Designing a minibinder against a protein arginine phosphatase

The starting design is a helical minibinder of 90 residues that rests its second and third helices, and the loop between them, against a low molecular weight protein arginine phosphatase from a Vallitaleaceae bacterium. Every structure and every change in binding described here comes from computation, with no laboratory measurement.

Target sequence: MKKIIFVCTGNTCRSPMAEKLGQMMAQEKKLKVLILSRGLSVSIEESAHERAIFAMKTYGLDLLTHRSTQFKNSDCSGKPLILAMTFQHKKALQKRYPEMNDNIFTLKEYAGESGDVSDPFGRSQAVYDQCAQEMSALLVKIFDKLQEELV

Starting design: GEKEIEKLIKESEKYVKENPKDPLVKELKYVIAALRFLLEDIRKGENDFEPYKKMALEIQKVVKKKGSKEMKKLVKEAVKLLDKYVKLAQ

Backbone model:
């Protein structure tokens, strides 16, 4: 089974939203993929940020049960596709897990674009909603690509 | 003003506390969150409140079908308040 892991720093804002949006799209396209999210710096288990939960509710998605989870070496098992929110996240992953270099991309890079997904932390609800909208558009491109590859 | 928002938050929180078994308490909590975010954003000088109104309207649809009389009243008041602030921000 194909495994996809979205990664940001705290696993409370961007990557949990990407996980839920991706799970929705995989289900809609009937793709057999396991979709997870992780953080690079998770000291304690936390719920997703309240504004991220609010943003996902507008998509009809429930983020209330999310618990932030540290990215660990065991997550590399099976050589998952790792989609980092930013270039800095990608470089940190590549440095720590050099054997995964060919499986680590930024979200935008894998969608055929350049740049980073903006960090909504500490910003208004509109910024969270815009972030969710941006990731949703990128994920449409990504899952169309994956659907063709998984035929 | 802001005191109207605070009063409605308090009234809605009281309903949640007094009716823990109401199956729509989860939905009302999103309306409370919308009002809290409205208040926070007003204090920060933000002016985009449309997401809060949209959320409350969606919840009102569910509450109109299955909500208690008091919950319907609380959500209706929230929608009116959110609409007011959306229009003032235009």
């Amino acid at each position: 089974m194909k495994k996809i892991i979205f990664v940001c720093t705290g696993n409370t804002c961007r990557s949990p939203m990407a996980e839920k949006l991706g799970q929705m799209m995989a289900q809609e396209k009937k793709l057999k993929v396991l979709i997870l999210s992780r953080g690079l710096s998770v000291s304690i288990e936390e719920s997703a940020h309240e504004r991220a939960i609010f943003a996902m509710k507008t998509y009809g998605l429930d983020l209330l049960t999310h618990r932030s989870t540290q990215f660990k070496n065991s997550d590399c098992s099976g050589k998952p596709l790792i989609l980092a929110m930013t270039f800095q996240h990608k470089k940190a992953l590549q440095k720590r897990y050099p054997e995964m270099n060919d499986n680590i991309f930024t979200l935008k890079e894998y969608a055929g674009e350049s740049g980073d997904v903006s960090d909504p932390f500490g910003r208004s609800q509109a910024v969270y909603d815009q972030c969710a909208q941006e990731m949703s558009a990128l994920l449409v491109k990504i899952f169309d690509k994956l659907q063709e590859e998984l035929v | 003003g802001e005191k109207e928002i605070e009063k409605l938050i308090k009234e809605s929180e009281k309903y949640v506390k007094e009716n823990p078994k109401d199956p729509l308490v989860k939905e009302l909590k999103y309306v409370i969150a919308a009002l809290r975010f409205l208040l926070e954003d007003i204090r920060k000088g933000e002016n985009d409140f449309e997401p809060y109104k949209k959320m409350a309207l969606e919840i009102q649809k569910v509450v109109k079908k299955k909500g208690s009389k008091e919950m319907k009243k609380l959500v209706k008041e929230a929608v009116k308040l959110l609409d007011k602030y959306v229009k003032l921000a235009q």

The binder's Tyr30, Ala33, Ala34, Phe37, Tyr52 and Met55 gather around Phe54 on a target helix. Salt bridges flank this patch: binder Glu40 and Asp41 pair with target Arg51, Glu27 with target Lys57, and Lys26 with target Asp62. The binder's loop meets target Ser124 and Ala126. Each step applies swaps to the current lead, the best design so far.

What does F37Q+D41E do in the binder's second helix? It is predicted to weaken binding. Phe37 lies against target Glu50, Arg51 and Phe54, and Asp41 pairs with Arg51. A polar amide and a longer acid may suit these places less well, but the variant cannot be placed reliably, so its contacts are unknown.

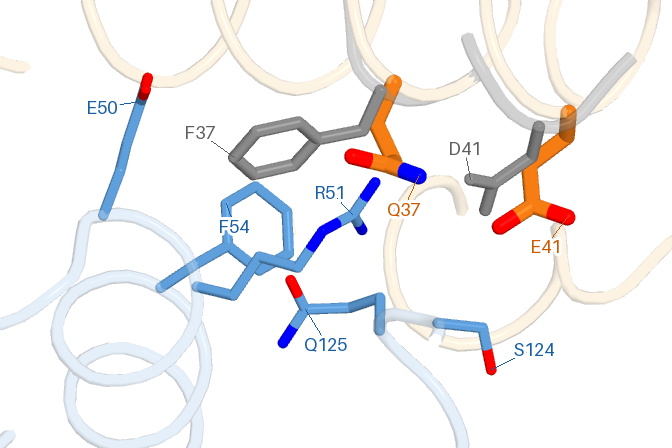
F37Q+D41E laid onto the earlier pose near target Glu50, Arg51 and Phe54, with old side chains gray, new ones orange and target residues blue. Throughout, dashed lines are the polar contacts of just the one model drawn; the text counts only contacts that most of the models share.

How does F37Y+D48E fare? This variant is predicted to bind much more weakly, and its position is uncertain. Tyrosine adds a hydroxyl that may be costly to bury beside target Phe54, while glutamate lengthens a loop residue resting on target Ala126. Either could be responsible.

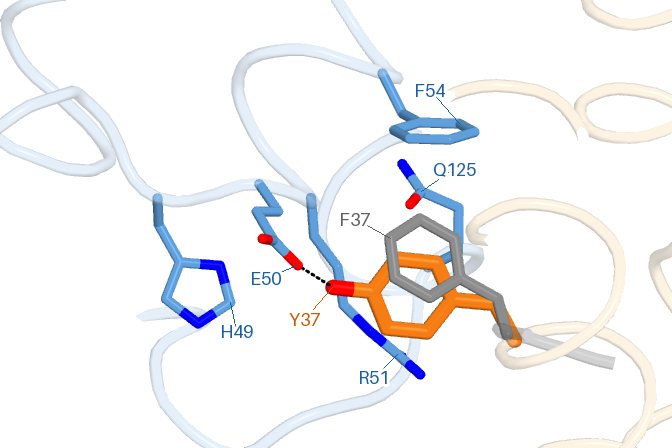
F37Y near target Glu50, Arg51 and Phe54.

What about K26E+E40D? The pair is computed to be strongly unfavorable, with no dependable pose. Both swaps alter salt bridges: Glu26 would face target Asp62 with a like charge, and the shorter Asp40 may struggle to reach target Arg51.

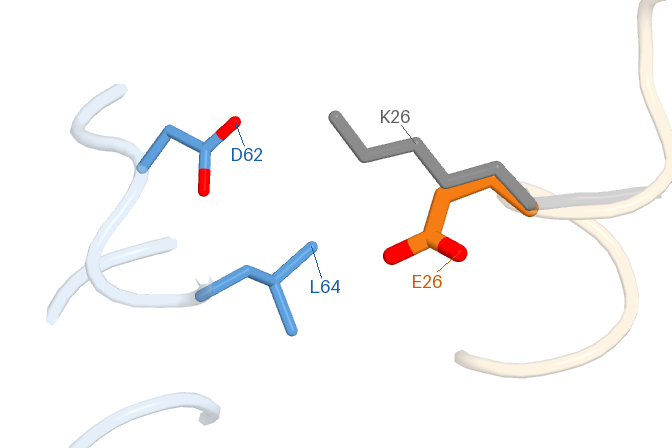
K26E laid onto the earlier pose beside target Asp62 and Leu64.

What follows from A33I+P51L, one swap in each interface helix? The design is predicted to bind much more tightly and becomes the current lead. Binder Ile33 keeps alanine's contact with target Phe54 and adds Glu50. Binder Leu51 settles against target Gln125, which proline only grazed. Elsewhere, Asp48 gains a hydrogen bond to that glutamine's backbone and Tyr30 reaches target Leu64, though Ala34 leaves Phe54. The larger nonpolar side chains probably fill spare room, and removing proline may steady the helix.

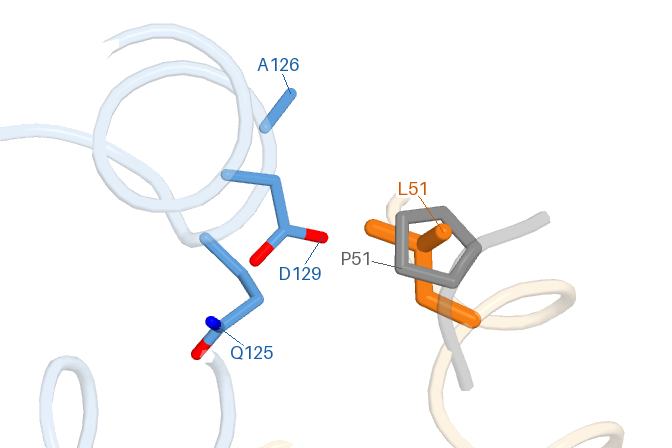
P51L near target Gln125, Ala126 and Asp129.

Where does F37Q+E40K take this design? It is predicted to weaken binding sharply. Gln37 retains target Glu50 but loses Arg51 and Phe54. Lys40 abandons target Arg51 to pair with Glu50, whose bridge to binder Arg36 disappears, as does Asp48's hold on target Gln125. One new salt bridge apparently cannot repay these losses.

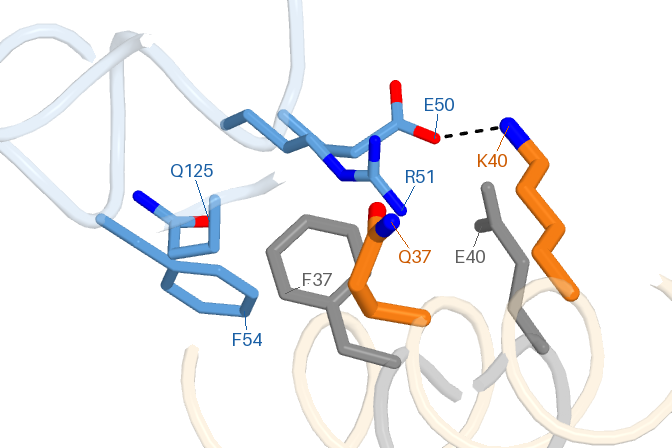
F37Q+E40K near target Glu50, Arg51 and Phe54.

How about E40A+D41E? The result is computed to be highly unfavorable, and no clear binding arrangement emerges. Both original acids pair with target Arg51. Alanine removes one charge and glutamate moves the other outward, plausibly disrupting their shared grip.

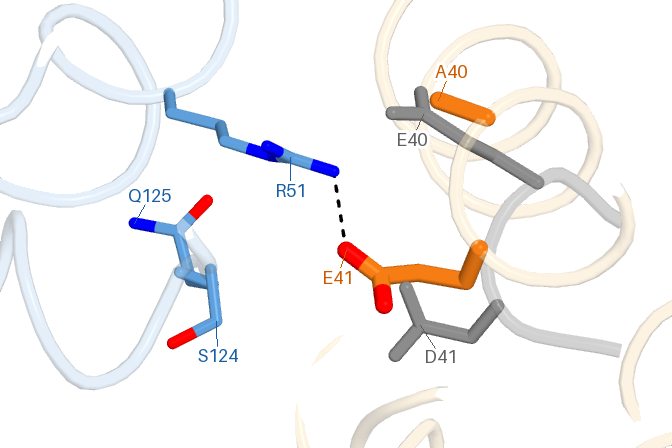
E40A+D41E near target Arg51, Ser124 and Gln125.

What happens when E40D+E46D shortens two acids? The variant is predicted to bind far more weakly and has no trustworthy pose. Glu40 bridges to target Arg51, whereas Glu46 only brushes target Ser124. Lost reach at position 40 is a reasonable suspect, though this step cannot separate the two.

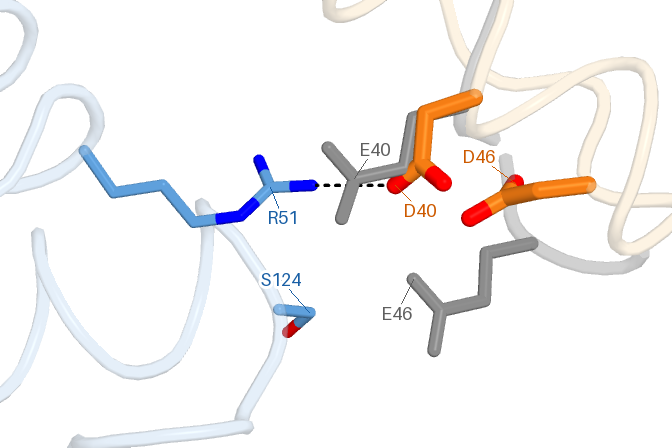
E40D+E46D near target Arg51 and Ser124.

What is the effect of K29I+E50P? It is predicted to strengthen binding, and both swaps join the current lead. Binder Ile29 lightly touches target Leu64, where lysine had no lasting contact. Binder position 50 makes no consistent contact before or after. Proline can suit the start of a helix, but the contacts say little about this gain.

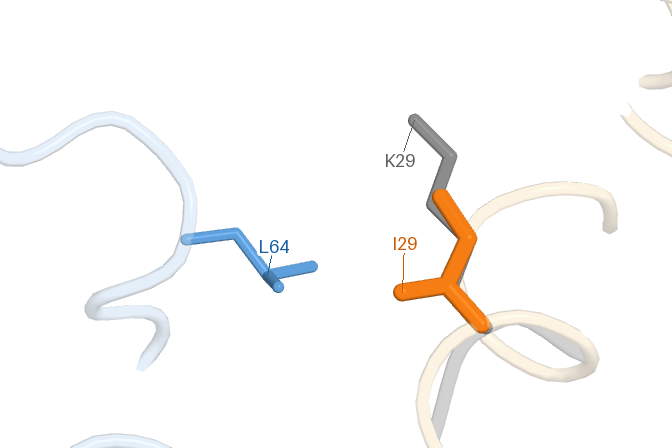
K29I beside target Leu64.

How does the design respond to I33V+D41G? These swaps are computed to be very unfavorable, leaving the placement unresolved. Valine trims the side chain lying on target Glu50. Glycine removes an acid paired with target Arg51 and may also loosen the binder's helix.

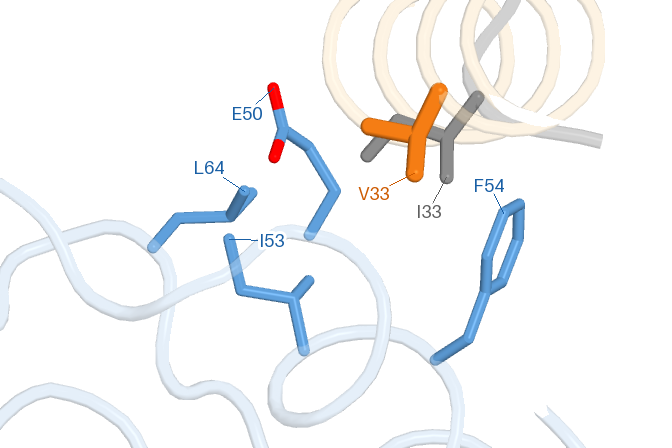
I33V near target Glu50, Ile53 and Phe54.

What does E46N+D48S do in the binder's loop? The design is predicted to bind more weakly. Asp48 hydrogen-bonds to the backbone of target Gln125 and Ala126, while Ser48 merely skims Ala126. Asn46 loses glutamate's faint touch on target Ser124. A carboxylate accepts hydrogen bonds from backbone amides well, so its removal at 48 is the likelier cause.

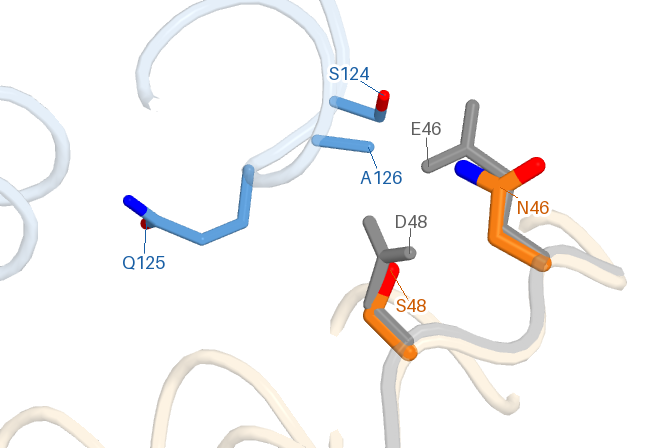
E46N+D48S near target Ser124, Gln125 and Ala126.

And F37L+K53L? This pair is predicted to strengthen binding greatly, giving a new current lead. Leu37 keeps phenylalanine's contacts with target Arg51 and Phe54 but gives up Glu50. Binder Glu46 now bridges to Arg51 and rests on target Ser124, while Ile33 reaches target Ile53. A smaller, still nonpolar residue at 37 may let the surfaces fit better. Binder position 53 has no regular target contact either way, but could contribute through the fold.

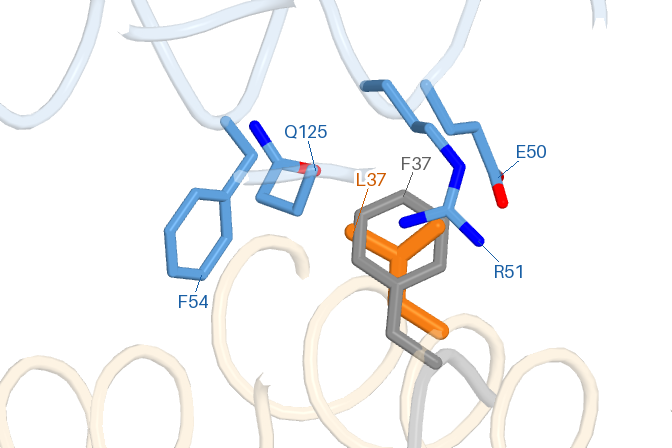
F37L near target Glu50, Arg51 and Phe54.

What comes of I33L+M55Q? The combination is computed to be unfavorable. Leu33 keeps target Glu50 and Ile53 and adds Phe54, while Gln55 lies against target Phe54 and Lys57 as methionine does. The contacts alone do not explain the decline, though a polar amide may be a poorer neighbor for the aromatic ring.

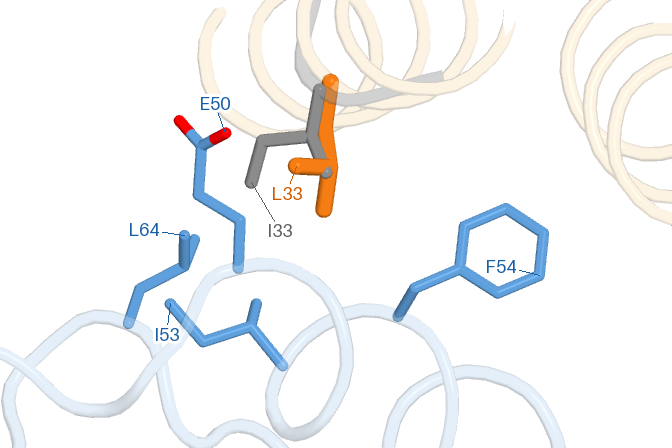
I33L near target Glu50, Ile53 and Phe54.

How does Y30Q+D41E compare? It is predicted to bind much more weakly, with no convincing pose. Tyr30 spreads its ring across target Ile53, Lys57 and Leu64, a surface glutamine would probably cover poorly. Lengthening Asp41, a partner of target Arg51, accompanies another decline, but never appears alone.

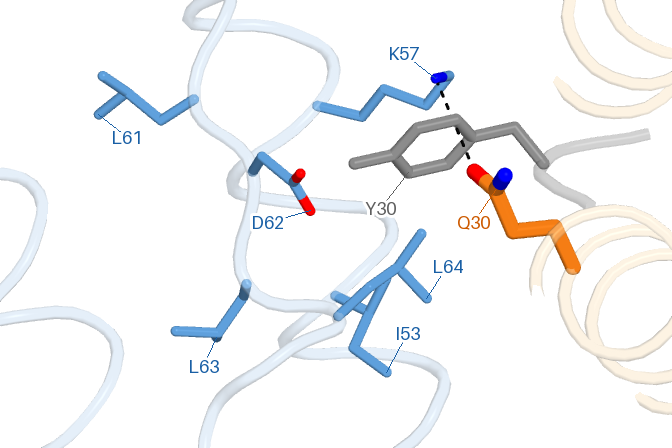
Y30Q near target Ile53, Lys57 and Leu64.

What does E46Q+M55F bring? It is predicted to weaken binding. Gln46 stays on target Ser124, but the salt bridge to target Arg51 becomes a neutral hydrogen bond. Phe55 keeps methionine's partners, yet binder Ile33 loses target Ile53 and binder Leu51 loses target Phe54. The rigid ring may be nudging the surfaces apart.

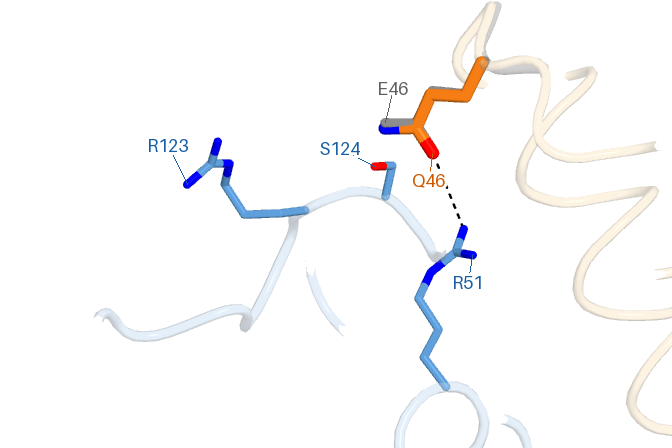
E46Q near target Arg51, Arg123 and Ser124.

What if Y30M+I33W reshapes the second helix? This step is computed to be strongly unfavorable, and the binder's position becomes uncertain. Methionine replaces the ring spanning target Ile53, Lys57 and Leu64, while tryptophan may be too bulky for isoleucine's place against target Glu50 and Ile53.

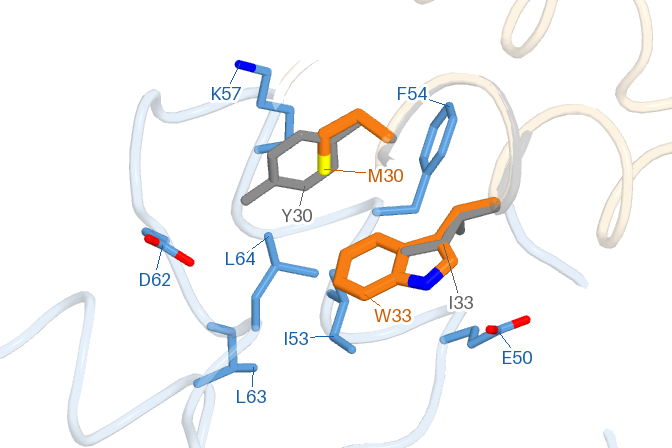
Y30M+I33W laid onto the earlier pose near target Glu50, Ile53, Lys57 and Leu64.

How does R36E+E40N turn out? The variant is predicted to bind more weakly. Arg36 bridges to target Glu50, whereas Glu36 brings a like charge close to it, and binder Ile33 loses contact there too. Asn40 offers target Arg51 a hydrogen bond in place of a salt bridge. Both swaps plausibly reduce electrostatic attraction.

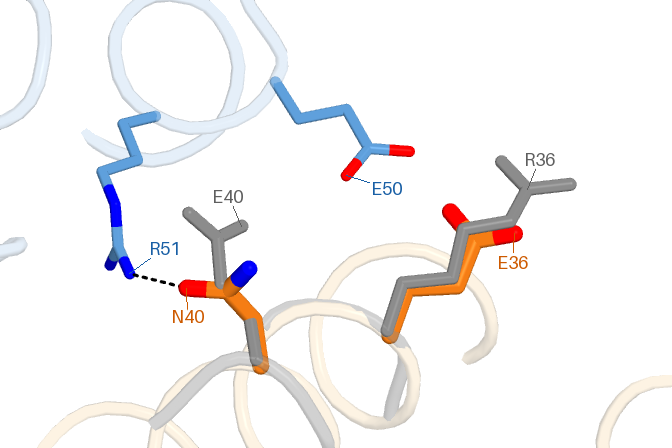
R36E+E40N near target Glu50 and Arg51.

The best design overall carries A33I+P51L, K29I+E50P and F37L+K53L. It is predicted to bind much more tightly than the start, with a confidently modelled interface.

Final design: GEKEIEKLIKESEKYVKENPKDPLVKELIYVIIALRLLLEDIRKGENDFPLYLKMALEIQKVVKKKGSKEMKKLVKEAVKLLDKYVKLAQ

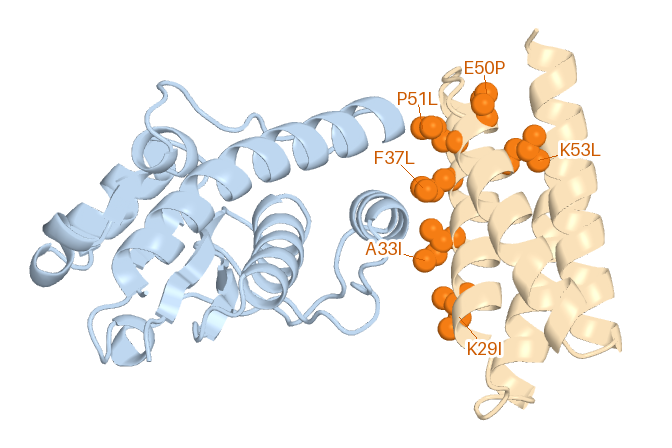
The final complex, with the target pale blue, the binder pale orange and side chains that differ from the start as orange spheres.

What does this target want from a binder? The predictions favor nonpolar cover for its Ile53, Phe54 and Leu64, supplied by binder Ile29, Tyr30, Ile33, Leu37, Leu51, Tyr52 and Met55. Around that patch they favor matched charges: binder Glu40, Asp41 and Glu46 for target Arg51, Arg36 for target Glu50, Glu27 for target Lys57, and Lys26 for target Asp62. They also favor binder Asp48 against the backbone of target Gln125 and Ala126.

They disfavor glutamine at binder positions 30, 37 and 55, tyrosine at 37, large rings at 33 and 55, reversed charges, and resizing or neutralizing the acids around target Arg51. Since every step changes two residues, these preferences for individual positions remain inferences.